# Designing a minibinder against N5-carboxyaminoimidazole ribonucleotide mutase

The target is bacterial N5-carboxyaminoimidazole ribonucleotide mutase.

Target sequence: MKVTLLLGSKTDTEHAQKIAAILKEFSVPSHILVASAHKVPEKVMEIVEELNAEKEPQVIITIAGMSNGLGGVVAGSSAHPVITCPPAQSLEEYQVDLHSSLRMPGDVPVMTVLHPKNAALAAVRILAESDPALQERVREYIKRMKEQY

Starting binder: QNRYFSKEPAKSLLKYFEAQYKLFKEKAKKEKNKKLAELYNQAAEAELQMFRSWFKYFEEAFKKQ

Here is the predicted structure of the unmutated complex.
Amino acid sequence: MKVTLLLGSKTDTEHAQKIAAILKEFSVPSHILVASAHKVPEKVMEIVEELNAEKEPQVIITIAGMSNGLGGVVAGSSAHPVITCPPAQSLEEYQVDLHSSLRMPGDVPVMTVLHPKNAALAAVRILAESDPALQERVREYIKRMKEQY
Amino acid sequence: QNRYFSKEPAKSLLKYFEAQYKLFKEKAKKEKNKKLAELYNQAAEAELQMFRSWFKYFEEAFKKQ
Repeated sequence: MKVTLLLGSKTDTEHAQKIAAILKEFSVPSHILVASAHKVPEKVMEIVEELNAEKEPQVIITIAGMSNGLGGVVAGSSAHPVITCPPAQSLEEYQVDLHSSLRMPGDVPVMTVLHPKNAALAAVRILAESDPALQERVREYIKRMKEQY
Repeated sequence: QNRYFSKEPAKSLLKYFEAQYKLFKEKAKKEKNKKLAELYNQAAEAELQMFRSWFKYFEEAFKKQ
């Protein structure tokens, strides 16, 4: 199993690293790839085709701001679940990202998760459906989290 | 080879980018907060760039059919 973190720009590496850190706590492998959907659409499609040919359980997390079209074009062609997690830093940026990520047309099943920790936890939950050991780690995580409250 | 895209989903994505461009231009025009208005204009430009790049990509992909 693995998670691919697909970034529209290198400038979003810090945002991706927040997600990767949570995945590491669950022992879920992840990789950061950068491809600009508006400059190099062929590279985006090469990545999706390579991932589709792989048989292991996977989740793709896309990270792009302003226009979240990267999430849309990936989700339209990916055989793996796609979560978009825009790198917003302010309320104003969130307002843009909501419109650019939540309004995808039919046949483009992108899932939007705005908080980077929650994007990682969602990917883990998806992968855990086919991995009993990971699902047990999720159950333990939820128990520990609830004990804090 | 674009085996995972047909003409109808590609048209839907292009229409989406165009609609998003128009939406963000309208929001920028009406927005009183200058910072947010500028972000809407930047988002509109990004949607236009997505439209242009993926129109070209889909056009090339469908030439091979």

Every structure and binding outcome here is a computational prediction, and none has been measured.

## 1. Q20R, M50F, S53E

The starting binder is the first template. Its Q20 hydrogen-bonds to the backbone of target H99, M50 touches target A37, H38 and G69, and S53 bonds to the H38 backbone beside P41. What happens with Q20R, M50F and S53E?

Predicted affinity falls. R20 switches to the target's R103 backbone and F50 reaches V73, but E53 loses serine's bond and its P41 contact. The larger side chains may crowd the interface.

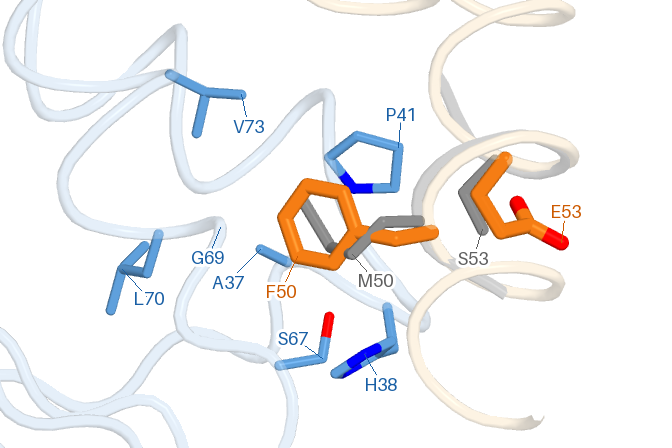
M50F and S53E near target A37, H38, P41 and V73, with old side chains gray, new ones orange and target residues blue. The close-ups each come from a single predicted structure, whose polar contacts are dashed; only those that persist from model to model count as bonds in the text.

## 2. F24Y, A43L, Y57K

Binder F24 rests on target V96, H99 and S100, A43 grazes M66 and V96, and Y57 covers P41, E42 and M45. How does the interface respond to F24Y, A43L and Y57K?

The variant scores far below the template, and the prediction cannot place it reliably. Losing Y57's ring or crowding position 43 could be responsible, but there are no dependable contacts to check.

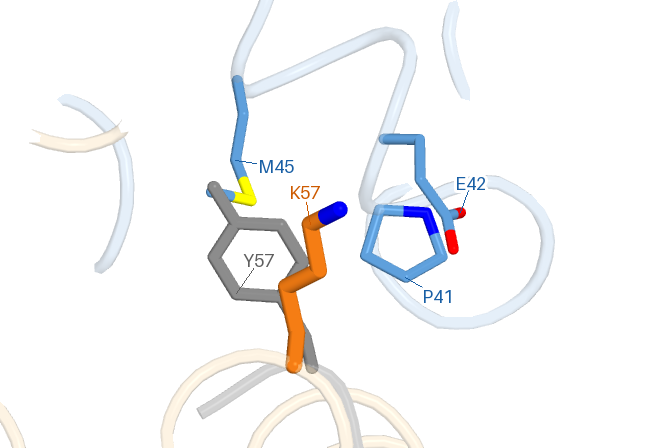
Y57K with target P41, E42 and M45.

## 3. Y16H, L23M, L39V, Y57V

Binder Y16 bonds to the target's S100 backbone and lies along R103, M104 and P105. L23 touches R103, L39 meets M66, E92 and E93, and Y57 spans P41, E42 and M45. What follows from Y16H, L23M, L39V and Y57V?

This variant underperforms in silico. H16 bonds to the target's R103 backbone and M23 shifts to H99, while V39 keeps only E92 and V57 only P41. The valines are probably too short to cover these surfaces.

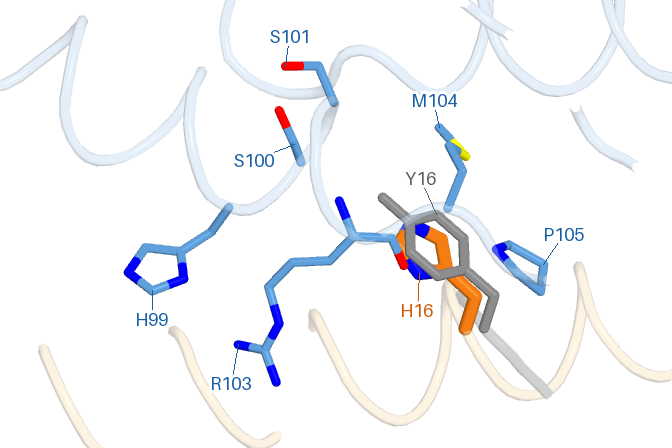
Y16H beside target S100, R103, M104 and P105.

## 4. F5W, L23Q, A46F

Binder F5, in the N-terminal loop, touches target M45, G76 and S77, while L23 meets R103 and A46 meets S67. Where do F5W, L23Q and A46F leave the design?

It comes out behind in the prediction. W5 bonds to target S77, Q23 bonds to R103 and F46 reaches M66. However, binder L13, F17 and W54 each lose nonpolar contact, suggesting that the additions disturb the central fit.

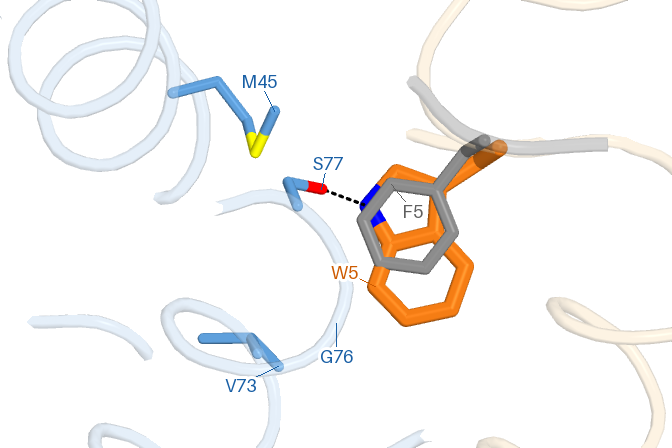
F5W among target M45, V73, G76 and S77.

## 5. S12I, L23F, K35Y, L36I

Binder S12 touches target P105, L23 touches R103, and K35 and L36 meet E92, with L36 also reaching Q95. What do S12I, L23F, K35Y and L36I do?

Predicted affinity is lower. I12 and Y35 find no new partners, F23 adds target H99 and I36 loses Q95. Binder L13 and F17 again lose their respective contacts with target V108 and V73, which may outweigh the gain.

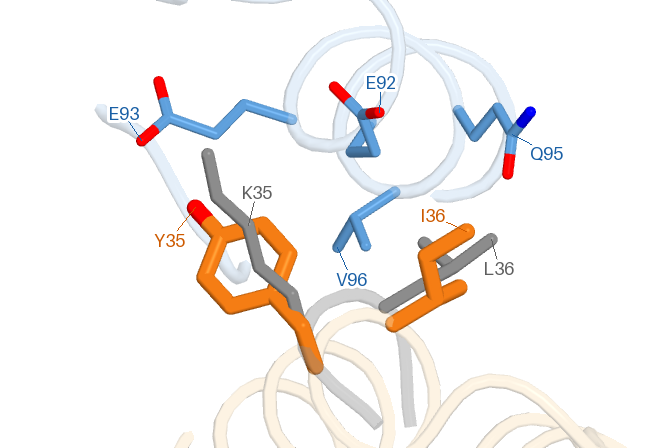
L36I and K35Y near target E92 and Q95.

## 6. Y21H, K27L, E47D, E60K

Binder K27 hydrogen-bonds to target H99 and E47 to S67, while Y21 and E60 have no steady partners. How do Y21H, K27L, E47D and E60K fare?

The variant outperforms the template in silico and replaces it, carrying all four changes forward. L27 rests against target H99 without a bond, D47 keeps the S67 bond, and H21 and K60 remain unengaged. Leucine may suit the histidine ring, but the contacts do not clearly explain the gain.

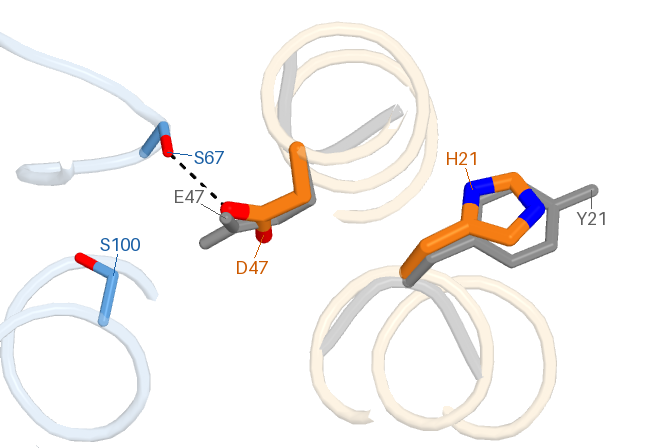
E47D and Y21H with target S67 and S100.

## 7. Y40M, M50L, W54F

Binder Y40 touches target V96, and M50 meets A37, H38 and G69. W54 bonds to the A37 backbone amid P41, V44, M45 and V73. What is the effect of Y40M, M50L and W54F?

Predicted affinity falls. M40 only brushes target V96, L50 loses G69, and F54 loses V44 and the bond, since phenylalanine lacks tryptophan's ring NH. Each change plausibly loosens the fit.

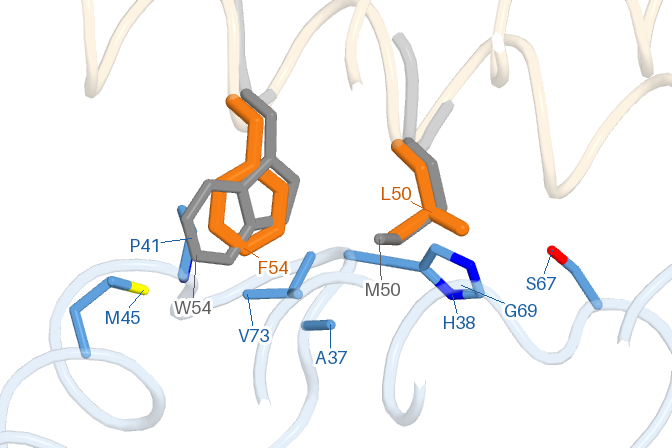
W54F and M50L near target A37, H38, P41 and V73.

## 8. Q20F, A46R, W54F

Binder Q20 bonds to the target's H99 backbone, A46 grazes M66 and S67, and W54 bonds to A37. How does W54F behave alongside Q20F and A46R?

The variant scores below the template. F20 touches target H99, S100 and R103, and R46 touches H38 and S67, but the backbone bonds from positions 20 and 54 disappear. This repeated setback with W54F suggests that tryptophan matters, although the change is never isolated.

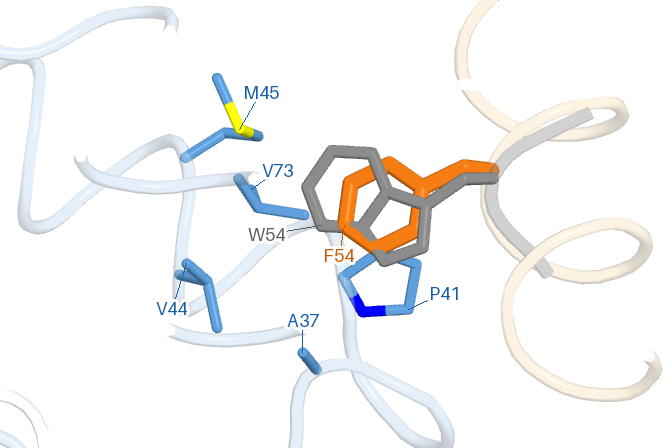
W54F among target A37, P41, V44, M45 and V73.

## 9. N2H, Y4L

In the binder's loop, N2 grazes target E49, while Y4 touches E49, N52 and S77 and bonds to S77 through its own backbone. Do N2H and Y4L make a difference?

Predicted affinity is essentially unchanged, so the template stays. H2 has no steady partner, and L4 trades target N52 for M45. The backbone bond needs no particular side chain and survives, which may explain the tolerance.

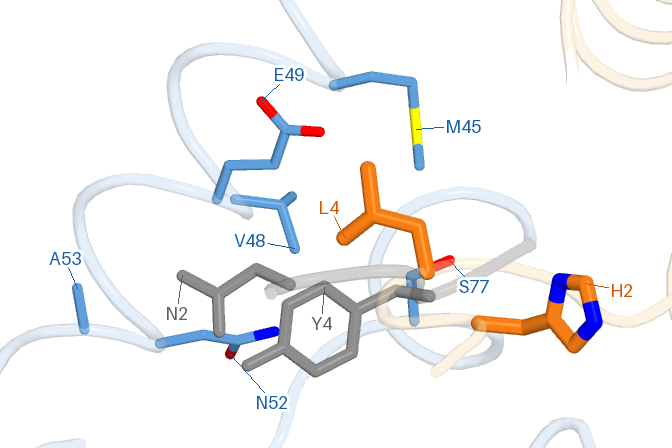
Y4L and N2H near target M45, E49, N52 and S77.

## 10. F5L, L27F

In this template, binder F5 touches target M45 and L27 touches H99. What happens when they exchange identities through F5L and L27F?

The prediction puts the two designs about level, and neither change is kept. L5 brushes target M45 and S77, while F27 stays on H99. Both sites seem to accept either nonpolar side chain, unless opposing effects cancel.

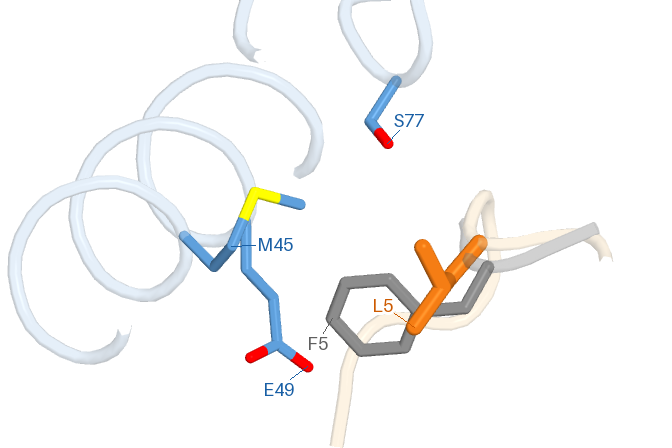
F5L beside target M45, E49 and S77.

## 11. L23M, L36I

Binder L23 now lies against target H99, and L36 against E92 and Q95. How do the conservative changes L23M and L36I perform?

They come out behind in the prediction. M23 adds target R103, but I36 loses Q95, binder Q20 loses its H99 bond and binder L39 leaves M66. Small differences in shape may shift neighboring residues.

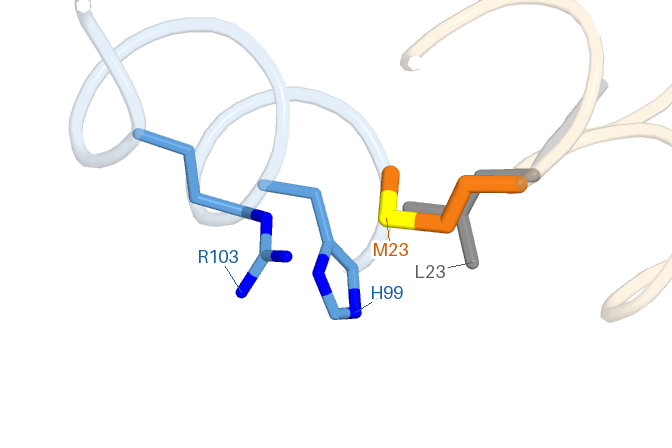
L23M with target H99 and R103.

## 12. P9T, A46E

Binder P9, in the first helix, has no steady partner, and A46, in the second, grazes target M66 and S67. What do P9T and A46E bring?

Predicted affinity rises, and both changes enter the template. T9 brushes target G76, D107 and V108. E46 lies against M66 and bonds to the S67 backbone, although binder D47 loses its own S67 bond. Glutamate's reach may help, as may removing a rigid proline.

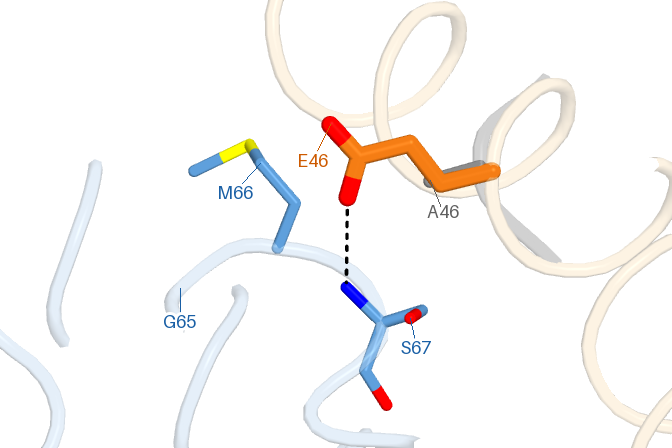
A46E beside target G65, M66 and S67.

## 13. L13F, Q20M, E26K, E46K

Binder L13 touches target V73 and V108, Q20 bonds to H99 and R103, E46 bonds to S67, and E26 has no steady partner. What results from L13F, Q20M, E26K and E46K?

The variant underperforms in silico. M20 and K46 keep their partners without the bonds, and K26 stays unengaged. F13 adds target G72, while binder F17 loses G69 and V73, so the new ring may be displacing its neighbor.

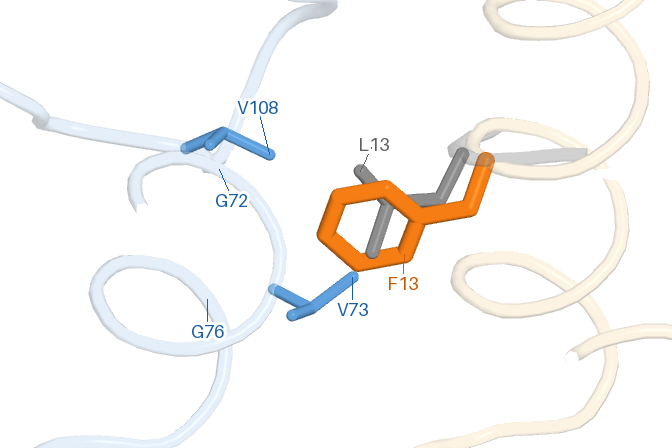
L13F among target G72, V73, G76 and V108.

## 14. T9L, Q49E

Binder T9 lightly touches target G76, D107 and V108, and Q49 hydrogen-bonds to H38. How do T9L and Q49E compare?

Predicted affinity holds about steady, and the template is retained. L9 settles on target G76, while E49 preserves the H38 bond. An amide and a carboxylate can both accept a hydrogen bond, which probably makes them interchangeable here.

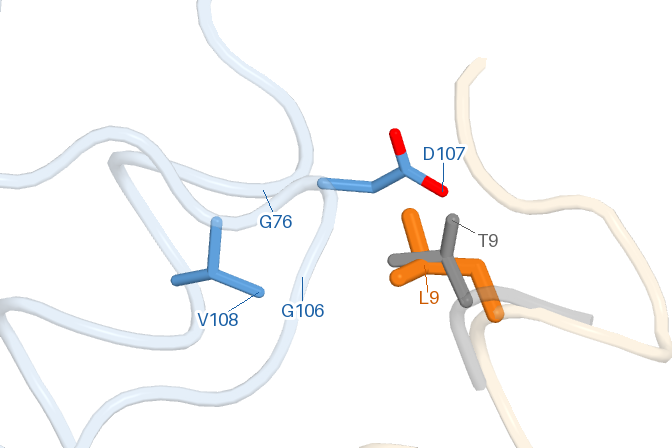
T9L near target G76, D107 and V108.

## 15. F24L, A43G, D47N

Binder F24 covers target V96, H99 and S100, A43 touches M66, and D47 touches S67. What comes of F24L, A43G and D47N?

Predicted affinity is lower. All three replacements make only glancing contact, with L24 just reaching target H99. Losing the broad ring probably costs coverage, and glycine may also destabilize the helix.

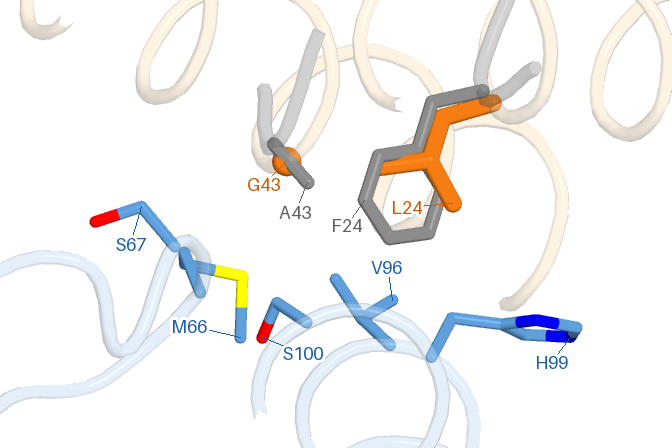
F24L and A43G near target M66, V96, H99 and S100.

## 16. L23Y, F24Y, E46S, D47Q

Binder L23 grazes target H99 and R103, F24 covers V96, H99 and S100, E46 touches M66 and bonds to S67, and D47 meets S67. How do L23Y, F24Y, E46S and D47Q turn out?

This variant scores below the template. Y23 touches target H99, while Y24 bonds to V96, S46 to H38 and Q47 to S67. Yet position 24 loses S100 and position 46 loses M66. The new bonds may not repay the cost of removing water from polar groups.

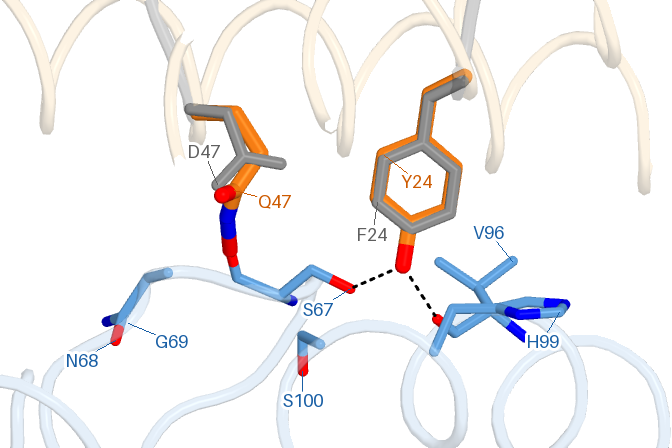
F24Y and D47Q near target S67, V96, H99 and S100.

## 17. T9L, Q20I, E46K

Binder T9 skims the target around G76, Q20 bonds to H99 and R103, and E46 bonds to S67. Where do T9L, Q20I and E46K land?

The prediction is roughly a tie, so the template stands. L9 touches target G76 and D107, I20 touches H99 and K46 touches M66, while binder D47 regains its S67 bond. The bonds from positions 20 and 46 therefore look dispensable, and E46K alone is unlikely to explain variant 13.

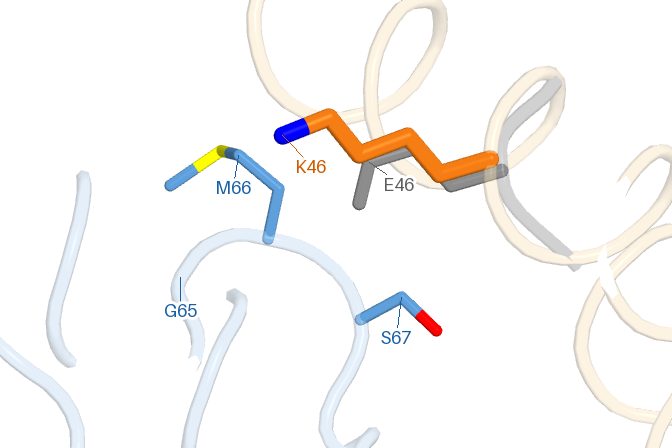
E46K beside target G65, M66 and S67.

## 18. Q20M, S53A, A61Y

Binder Q20 bonds to target H99 and R103, S53 bonds to the H38 backbone, and A61 has no steady partner. What is the result of Q20M, S53A and A61Y?

The variant comes out ahead in the prediction and becomes the template. M20 lies against target H99 and R103, A53 touches H38, Y61 remains unengaged, and binder D47 bonds to S67 again. Nonpolar contact may serve better than the lost bonds, and alanine favors helices. Q20M also appeared in variant 13, so it guarantees no gain.

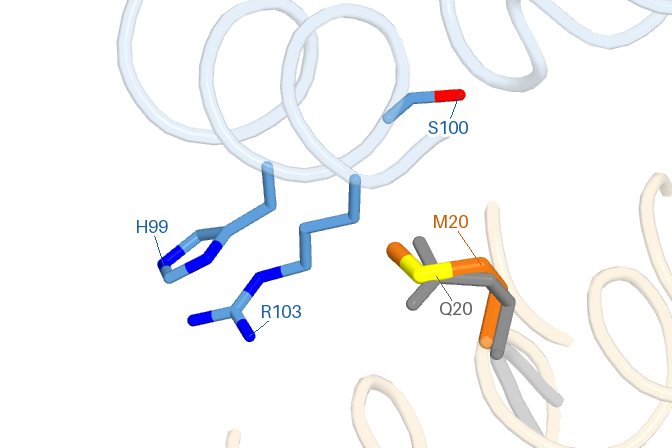
Q20M with target H99, S100 and R103.

## 19. S12V, W54K

Binder S12 touches target P105, and W54 bonds to the A37 backbone while contacting P41, M45 and V73. What happens with S12V and W54K?

Predicted affinity falls sharply, and both changes are discarded. V12 keeps target P105, but K54 loses M45 and the A37 bond. Replacing a broad ring with a charged chain in this nonpolar patch is the likely cause.

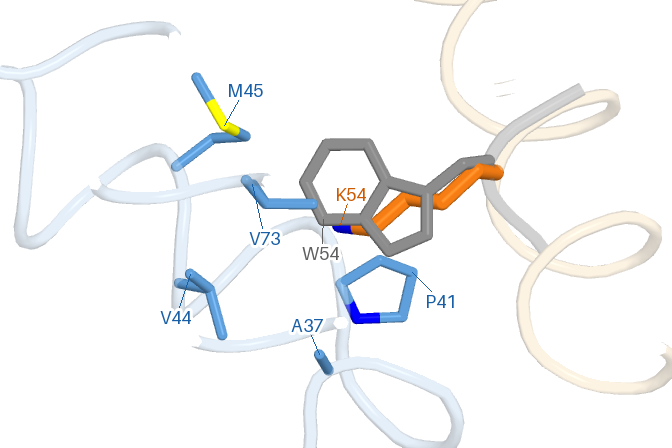
W54K among target A37, P41, V44, M45 and V73.

## What the predictions favor

The best design is variant 18, with a confidently modelled interface and predicted affinity far above the start. It carries P9T, Q20M, Y21H, K27L, A46E, E47D, S53A, E60K and A61Y.

Final binder: QNRYFSKETAKSLLKYFEAMHKLFKELAKKEKNKKLAELYNQAAEEDLQMFRAWFKYFEKYFKKQ

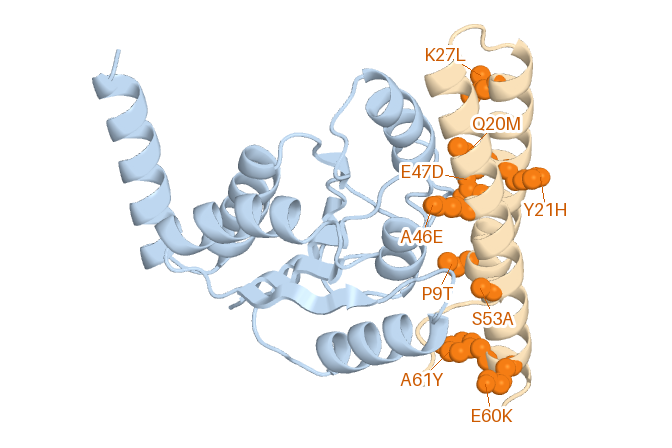
The final complex, with the target pale blue, the binder pale orange and side chains that differ from the start as orange spheres.

Although the changes come in groups, the predictions consistently favor a nonpolar, aromatic center. Binder W54 covers target P41, M45 and V73 and bonds to A37, with M50 and Y57 alongside. Binder L13 and F17 meet target V73, Y16 lies along R103 to P105, and F24 covers V96, H99 and S100.

Around target H99, the favored binder side chains are nonpolar: M20, L23 and L27. Near target M66 and S67, binder L39 and A43 supply nonpolar contact while E46 and D47 supply hydrogen bonds. Target H38 appears to suit a small residue at binder position 53 and a hydrogen-bond acceptor at 49. Binder positions 4, 5 and 9 allow more choice.

The predictions argue against lysine at binder position 54, smaller side chains at 24, 39, 54 or 57, and added bulk that dislodges L13 or F17. Extra hydrogen bonds appear to be worth little when they come at the expense of that central fit.